# Fitting a minibinder to an Rha family transcriptional regulator

How does a protein grip a surface where a leucine and a proline lie among arginines, threonines and an aspartate? Covering the nonpolar groups can be favorable, but their polar neighbors need partners to replace any water they lose. This is the problem posed by a site on our target, an Rha family transcriptional regulator from Alteromonas.

The target sequence, which may be a single domain of the protein: MKTKKCSIELKNLHKLDDAMREFSRSARLDLEAPRIGTTANVLRNKLNPDQEFHKLSLLETVNLSANTGDMSLFHAALSMLGYDCHKVNDGPSAEQLISQVLHSASASGKVTALFDQANEDQHIDEDERNSLIKATEEAIQKLQSLRSSLFKKELA

The starting design, a 90-residue minibinder: MLSEEEYKKEVKKRKKELKKKAKELGIEELVSMADDASISYENPDLSDDEKEFVLDFYEKQLEEAAKKYPELKLFLKFVRYLKYKLKKRR

This is the structural model for those sequences.
């Protein structure tokens, strides 16, 4: 996919700073800093958005995310650009492509059905909203799996 | 030889003595590594294997640094003491 050479307007400008502060507060920095080859004090400074001279590199961010399983830094950065991120399902699939298409359509249909049911009185309560979010995440996962199968070199 | 409290006291004293020189040489992070190691050693949220990994990291950093800056040898000795205590405790 080719991107245009136009500027992107940043949004949610506070999100990365907030994510950096929260990561610094919640992570075990005394373990995670040596895992990326630095000290806890250096890493804390790099995660402090008010620091002028300590910056977290992209590679450090990748390694922190991989080592902790916490994608919050990338999610915040991408959100500022108007993007989201989702885990890629890149494992082998025994399911035929036609079945993946049908299962994707079925998962999407479940979202529509739950929305129709929840919105009958123009009011969606918290339980209905959570059910819709869950069904939507399932549909996204099915479509991502299908997309991954389509990108593979061989379509067995 | 030294107790853990005596080591911490000596490390703190040496850190103060080196403060100005460390700024001039750009090695402030090396001077702080003994404290970082002590914090990790005392952290109940780290497993003994995780503590061993962290202490090995600081030992390796200070071994290289002490070749260039002999003033850092006390900090290396302290990290090695913490590793010994961790191993004996297990």
């Amino acid at each position: 996919m080719k991107t245009k050479k136009c500027s992107i307007e940043l949004k949610n400008l506070h999100k990365l700073d907030d994510a950096m502060r929260e990561f610094s507060r919640s992570a075990r920095l005394d373990l995670e800093a040596p895992r990326i080859g630095t000290t806890a004090n250096v890493l804390r400074n790099k995660l402090n958005p008010d620091q002028e001279f300590h910056k977290l590199s992209l590679l450090e961010t990748v390694n922190l995310s991989a080592n902790t399983g916490d994608m919050s830094l990338f999610h915040a950065a991408l959100s500022m650009l108007g993007y989201d991120c989702h885990k890629v399902n890149d494992g082998p699939s025994a399911e035929q492509l036609i079945s993946q298409v049908l299962h994707s359509a079925s998962a999407s249909g479940k979202v529509t059905a739950l929305f129709d049911q929840a919105n009958e009185d123009q009011h969606i309560d918290e339980d209905e909203r959570n059910s819709l979010i869950k069904a939507t995440e399932e549909a996204i996962q099915k479509l991502q799996s299908l997309r991954s199968s389509l990108f593979k070199k061989e379509l067995a | 030889m030294l107790s853990e409290e005596e080591y911490k006291k000596e490390v703190k004293k040496r850190k103060k003595e080196l403060k100005k020189k460390a700024k001039e040489l750009g090695i402030e992070e090396l001077v702080s590594m003994a404290d970082d190691a002590s914090i990790s050693y005392e952290n109940p949220d780290l497993s003994d294997d995780e503590k061993e990994f962290v202490l090995d990291f600081y030992e390796k950093q200070l071994e290289e640094a002490a070749k260039k800056y002999p003033e850092l040898k006390l900090f290396l000795k302290f990290v090695r003491y913490l590793k010994y205590k961790l191993k004996k405790r297990r």

All structures and binding outcomes here are computed rather than measured.

At the start, the binder meets the target with its second helix, its third helix and the loop between them. Each variant is made from the best design so far, called the reference, and compared with it.

## 1. Position 29

What happens on mutating glutamate 29 to aspartate in the binder's second helix? The mutation is predicted to be neutral, and the starting design remains the reference. Glu29 rests against the target's Val42, which the shorter Asp29 only grazes. The charge is preserved, and the reduced contact seems to cost little.

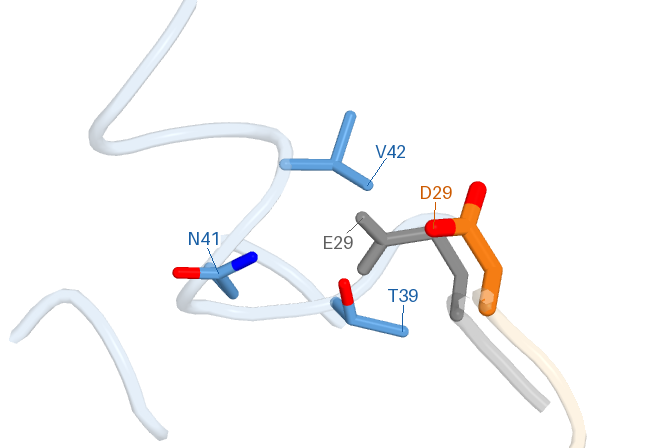
Glutamate 29 to aspartate near target Thr39, Asn41 and Val42, with the old side chain in gray, the new one in orange and target residues in blue. Throughout, dashed lines are the polar contacts of just the one model drawn; only those that persist from model to model count as bonds in the text.

## 2. Positions 45 and 57

How does the binder fare with aspartate 45 to arginine in the loop and phenylalanine 57 to tryptophan in the third helix? This variant comes out ahead in the prediction and becomes the reference.

Arg45 keeps the backbone hydrogen bond that Asp45 makes to target Arg28, while also lying against that residue and bonding to the backbone of target Ser26. Trp57 covers the target's Pro34, Gly37 and Thr38, as Phe57 does, and extends to Thr39, which binder Tyr58 stops touching. Both larger side chains reach more of the target, but either or both could account for the gain.

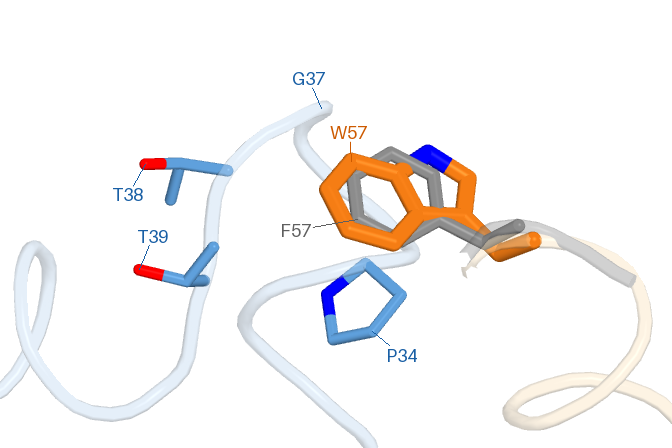
Phenylalanine 57 to tryptophan, with target Pro34, Gly37, Thr38 and Thr39.

## 3. Position 54

What does one extra carbon do, in valine 54 to isoleucine on the third helix? The variant is predicted to bind more weakly, so Val54 stays. Valine touches target Leu31 and Pro34, whereas isoleucine touches Leu31 and Asp30. Elsewhere, binder Ser40 gains a hydrogen bond to Asp30, and binder Leu46 loses contact with target Arg28. The added bulk may unsettle a close nonpolar fit.

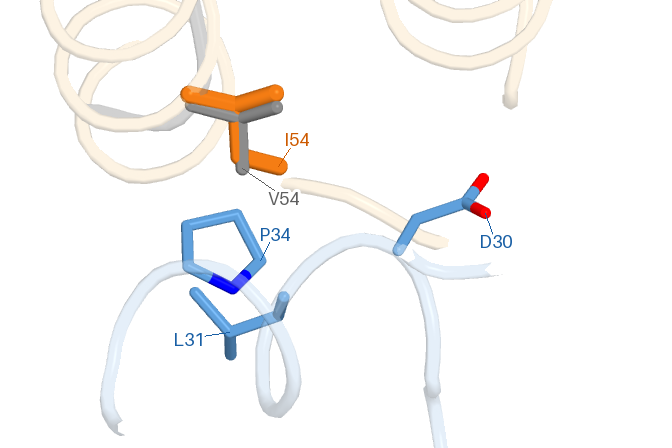
Valine 54 to isoleucine, with target Asp30, Leu31 and Pro34.

## 4. Position 29

How does glutamate 29 to isoleucine compare? It is predicted to be deleterious and is set aside. In the current reference, Glu29 lies against target Thr39 and hydrogen bonds to it. Ile29 sits against target Val42 instead, and this nonpolar contact apparently does not make up for removing the acidic group.

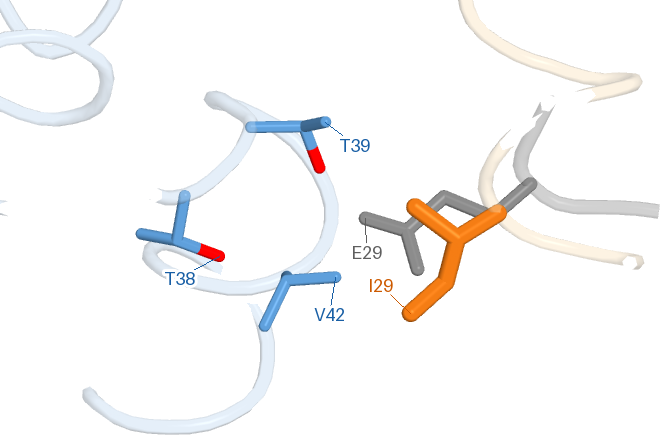
Glutamate 29 to isoleucine, with target Thr38, Thr39 and Val42.

## 5. Position 39

What follows from mutating isoleucine 39 to asparagine in the binder's second helix? The variant is predicted to bind more tightly and becomes the reference.

Both side chains only brush target Asp30, so their own contacts do not explain the result. Elsewhere, binder Asp36 now meets target Asn41 and hydrogen bonds to its backbone, while binder Glu29 moves its hydrogen bond from target Thr39 to Thr38. The benefit may be indirect, arising from how the helix settles on the target.

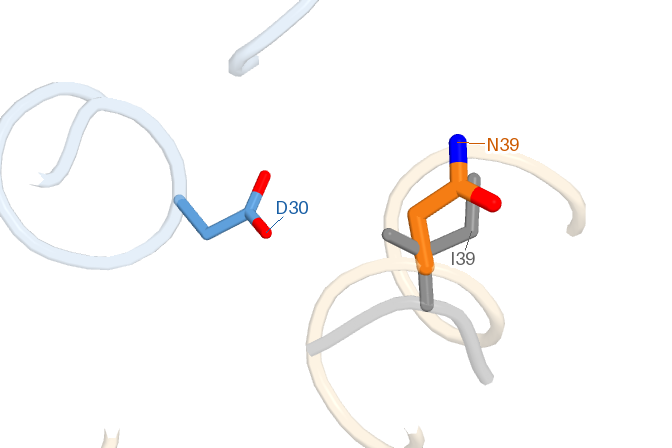
Isoleucine 39 to asparagine, with target Asp30.

## 6. Positions 33 and 43

What about two new aromatic rings, from methionine 33 to phenylalanine in the second helix and asparagine 43 to phenylalanine in the loop? The pair comes out far behind in the prediction and is dropped.

In the reference, Met33 leans on target Thr39 and Asn43 hydrogen bonds to target Asp30. The variant cannot be placed reliably on the target. Phenylalanine cannot supply that hydrogen bond, and a rigid ring may fit poorly in place of flexible methionine, but the two effects cannot be separated.

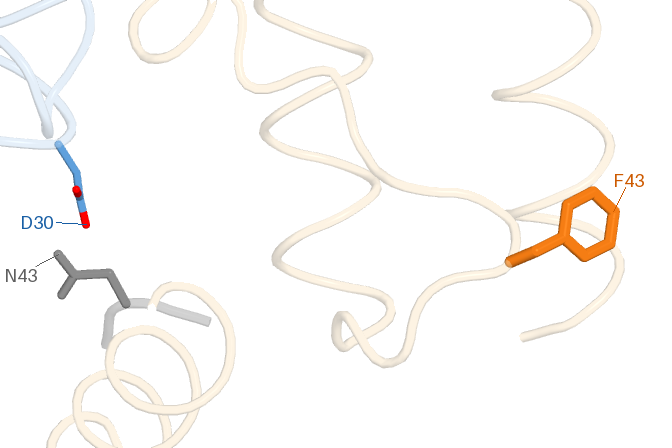
Asparagine 43 to phenylalanine near target Asp30, with the variant laid onto the reference's pose.

## 7. Positions 46 and 53

Does it help or hurt to combine leucine 46 to lysine in the loop with phenylalanine 53 to leucine in the third helix? The combination is predicted to be strongly deleterious, and the reference stands.

Leu46 nestles against target Arg28, Asp30 and Leu31, while Phe53 spans Leu31, Pro34 and Arg35. No dependable binding arrangement emerges for the variant. Adding a charge and shrinking a side chain plausibly spoil the nonpolar cover over Leu31, though either mutation could dominate.

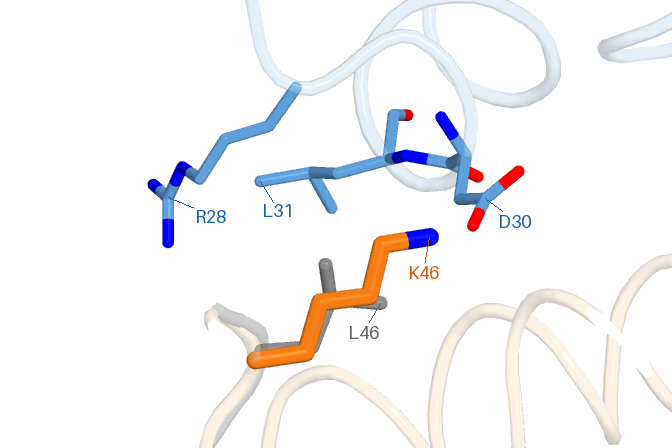
Leucine 46 to lysine near target Arg28, Asp30 and Leu31, with the variant superposed on the reference's pose.

## 8. Positions 45 and 50

What if two charged residues become small polar ones, through arginine 45 to serine and glutamate 50 to threonine? This variant is predicted to bind far more weakly and is not kept.

Glu50, in the third helix, forms a salt bridge with target Arg28 and touches Leu31, while Arg45 engages target Ser26 and Arg28. The variant's position on the target is uncertain. Threonine cannot form a salt bridge and serine lacks arginine's reach, so together they probably loosen the hold around Arg28.

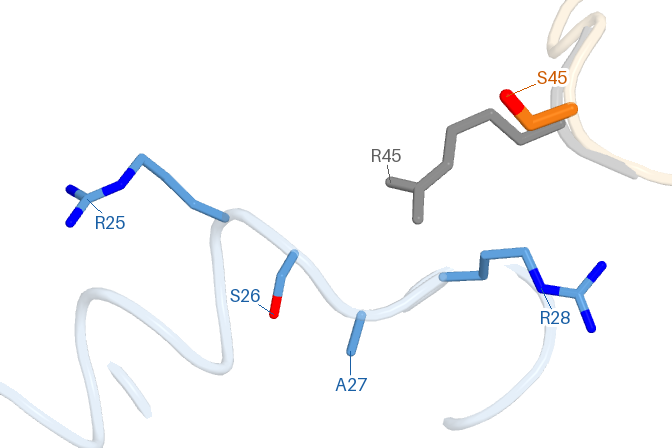
Arginine 45 to serine near target Arg25, Ser26, Ala27 and Arg28, with the variant laid onto the reference's pose.

## 9. Positions 45 and 53

Where do arginine 45 to tyrosine and phenylalanine 53 to glutamine leave the design? It comes out far behind in the prediction, and neither mutation is retained. Arg45's contacts with target Ser26 and Arg28, and Phe53's with Leu31, Pro34 and Arg35, give way to a complex too uncertain to interpret. Polar glutamine may be a poor partner for leucine and proline, but the tyrosine could also contribute.

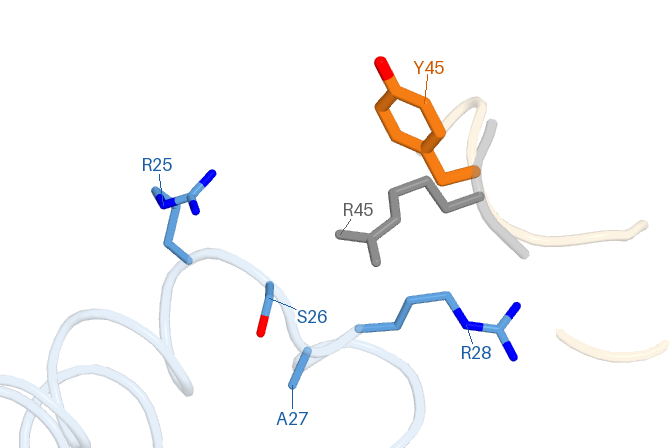
Arginine 45 to tyrosine, with target Arg25, Ser26, Ala27 and Arg28.

## 10. Position 29

What is the effect of reversing a charge with glutamate 29 to lysine? The mutation is predicted to be deleterious, so Glu29 remains. Lysine preserves the contacts with target Thr39 and Val42 but loses the hydrogen bond to Thr38. Since isoleucine also falls behind and aspartate holds level, the position seems to prefer an acid.

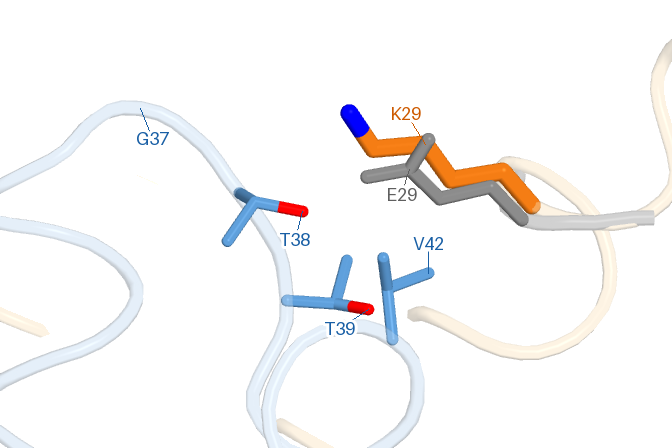
Glutamate 29 to lysine, with target Gly37, Thr38, Thr39 and Val42.

## 11. Positions 29 and 45

And if the charges are preserved, with glutamate 29 to aspartate and arginine 45 to lysine? The pair comes out about level in the prediction, leaving the reference unchanged.

Asp29 still touches target Val42 but gives up Thr38 and Thr39. Lys45 retains only the backbone hydrogen bond to target Arg28. The hydrogen bonds to target Thr38 and Ser26 thus appear dispensable here, a reminder that a visible contact need not be an important one.

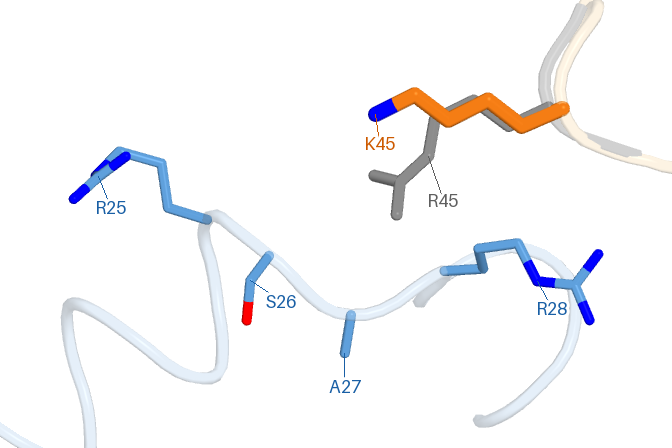
Arginine 45 to lysine, with target Arg25, Ser26, Ala27 and Arg28.

## 12. Positions 45 and 57

How does the design respond to arginine 45 to aspartate together with tryptophan 57 to glutamate? It is predicted to bind much more weakly, and both mutations are discarded.

The variant has no trustworthy placement on the target. Because the starting design does dock with Asp45, suspicion falls on replacing the broad ring over target Pro34, Gly37, Thr38 and Thr39 with a charged group. That mutation is not tested alone, however.

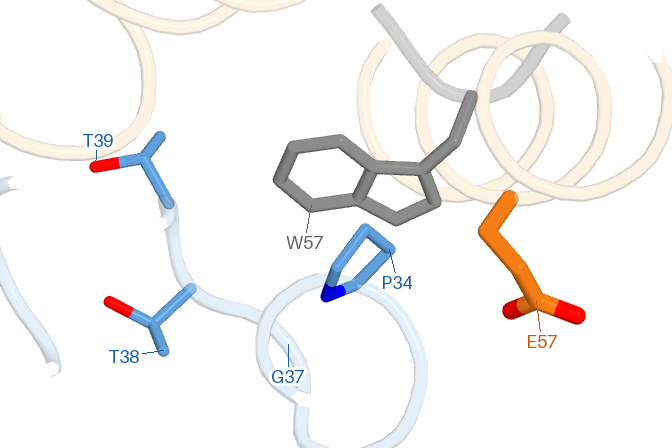
Tryptophan 57 to glutamate, with target Pro34, Gly37, Thr38 and Thr39.

## 13. Positions 29 and 40

What comes of trimming two side chains in the second helix, glutamate 29 to aspartate and serine 40 to alanine? The pair is predicted to be beneficial, and this variant becomes the reference.

Asp29 again keeps target Val42 and lets go of Thr38 and Thr39. Binder Ala40 sits against target Asp30 as serine does, and binder Tyr58 gains a contact with target Pro34. The earlier neutral results with Asp29 hint that alanine, which generally favors helices, makes the difference, although no variant isolates it.

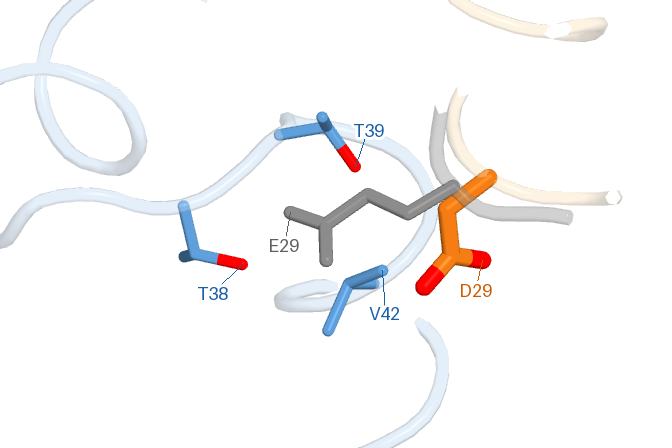
Glutamate 29 to aspartate, with target Thr38, Thr39 and Val42.

## 14. Positions 43 and 58

What results from asparagine 43 to leucine in the loop and tyrosine 58 to histidine in the third helix? The variant comes out far behind in the prediction, so the reference holds.

Leu43 touches target Asp30 but loses asparagine's hydrogen bond to it. In the reference, Tyr58 lies against target Pro34 and Thr39 and bonds to the backbone of target Ala40, whereas the smaller His58 scarcely reaches Pro34. Binder Asp29 and binder Ala40 also lose their contacts, suggesting that the disturbance spreads along the interface.

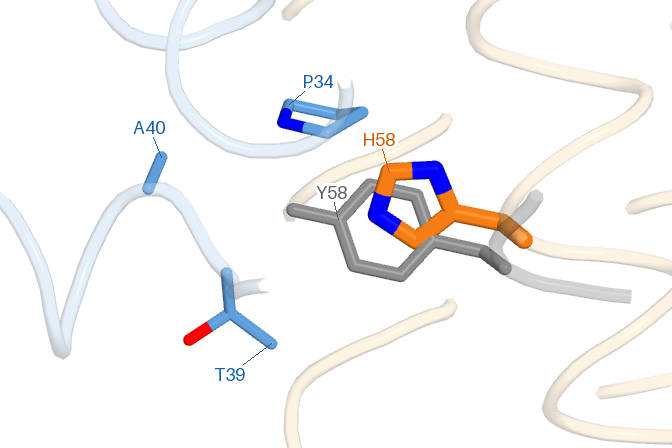
Tyrosine 58 to histidine, with target Pro34, Thr39 and Ala40.

## 15. Position 53

How does phenylalanine 53 to arginine fare on its own? It is predicted to be strongly deleterious and is not adopted. Phe53 covers target Leu31, Pro34 and Arg35, but Arg53 finds no consistent partner. The likely cost is lost nonpolar packing, perhaps compounded by repulsion from Arg35. This agrees with the large setbacks in the paired variants carrying leucine or glutamine here.

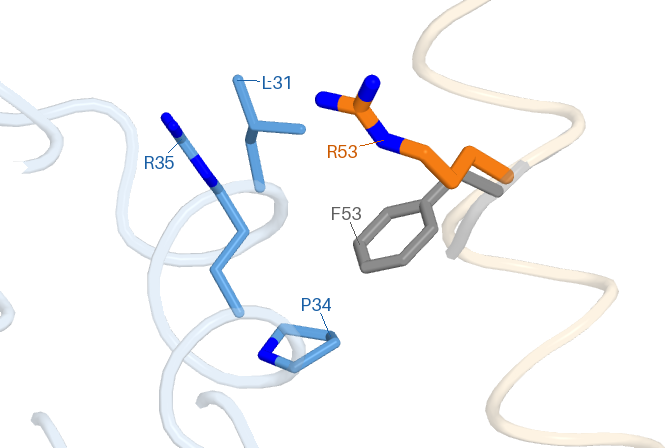
Phenylalanine 53 to arginine, with target Leu31, Pro34 and Arg35.

## The resulting design and its interface

The best design is variant 13, which comes out far ahead of the start in the prediction and has a confidently modelled interface. It carries glutamate 29 to aspartate, isoleucine 39 to asparagine, serine 40 to alanine, aspartate 45 to arginine and phenylalanine 57 to tryptophan.

Its sequence: MLSEEEYKKEVKKRKKELKKKAKELGIEDLVSMADDASNAYENPRLSDDEKEFVLDWYEKQLEEAAKKYPELKLFLKFVRYLKYKLKKRR

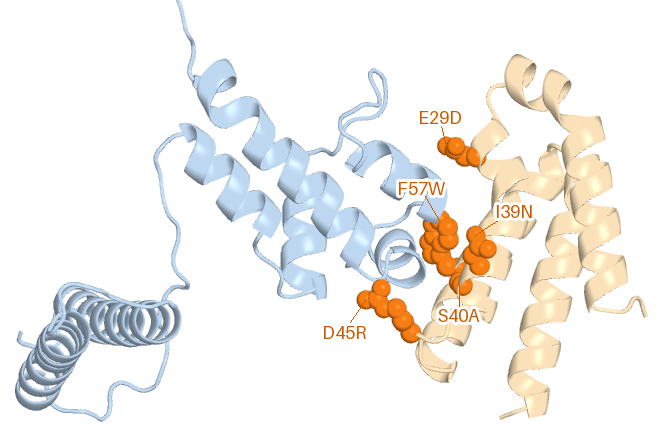
The whole final complex, with the target in pale blue, the binder in pale orange and side chains that differ from the start as orange spheres.

The predictions favor a nonpolar, largely aromatic face on the binder's third helix, laid over the target's Leu31, Pro34 and Gly37 through Thr39. That means phenylalanine at 53, compact valine at 54, tryptophan at 57 and tyrosine at 58. The evidence is most direct for 53 and 54, which are mutated alone.

Around this face, the favored binder surrounds target Arg28 with Glu50, Leu46 and arginine or lysine at 45, and offers target Asp30 a hydrogen bond from Asn43. Its second helix has an acid at 29, Met33 against target Thr39, Asp36 bonded to target Asn41, asparagine at 39 and alanine at 40. Several of these preferences rest on paired mutations, and Asp36 is never varied.

The predictions argue against isoleucine or lysine at 29, extra bulk at 54 and loss of the ring at 53. With less certainty about each mutation's share, they also disfavor a charge at 46 or 57, a nonpolar residue at 43 and removal of the salt bridge at 50.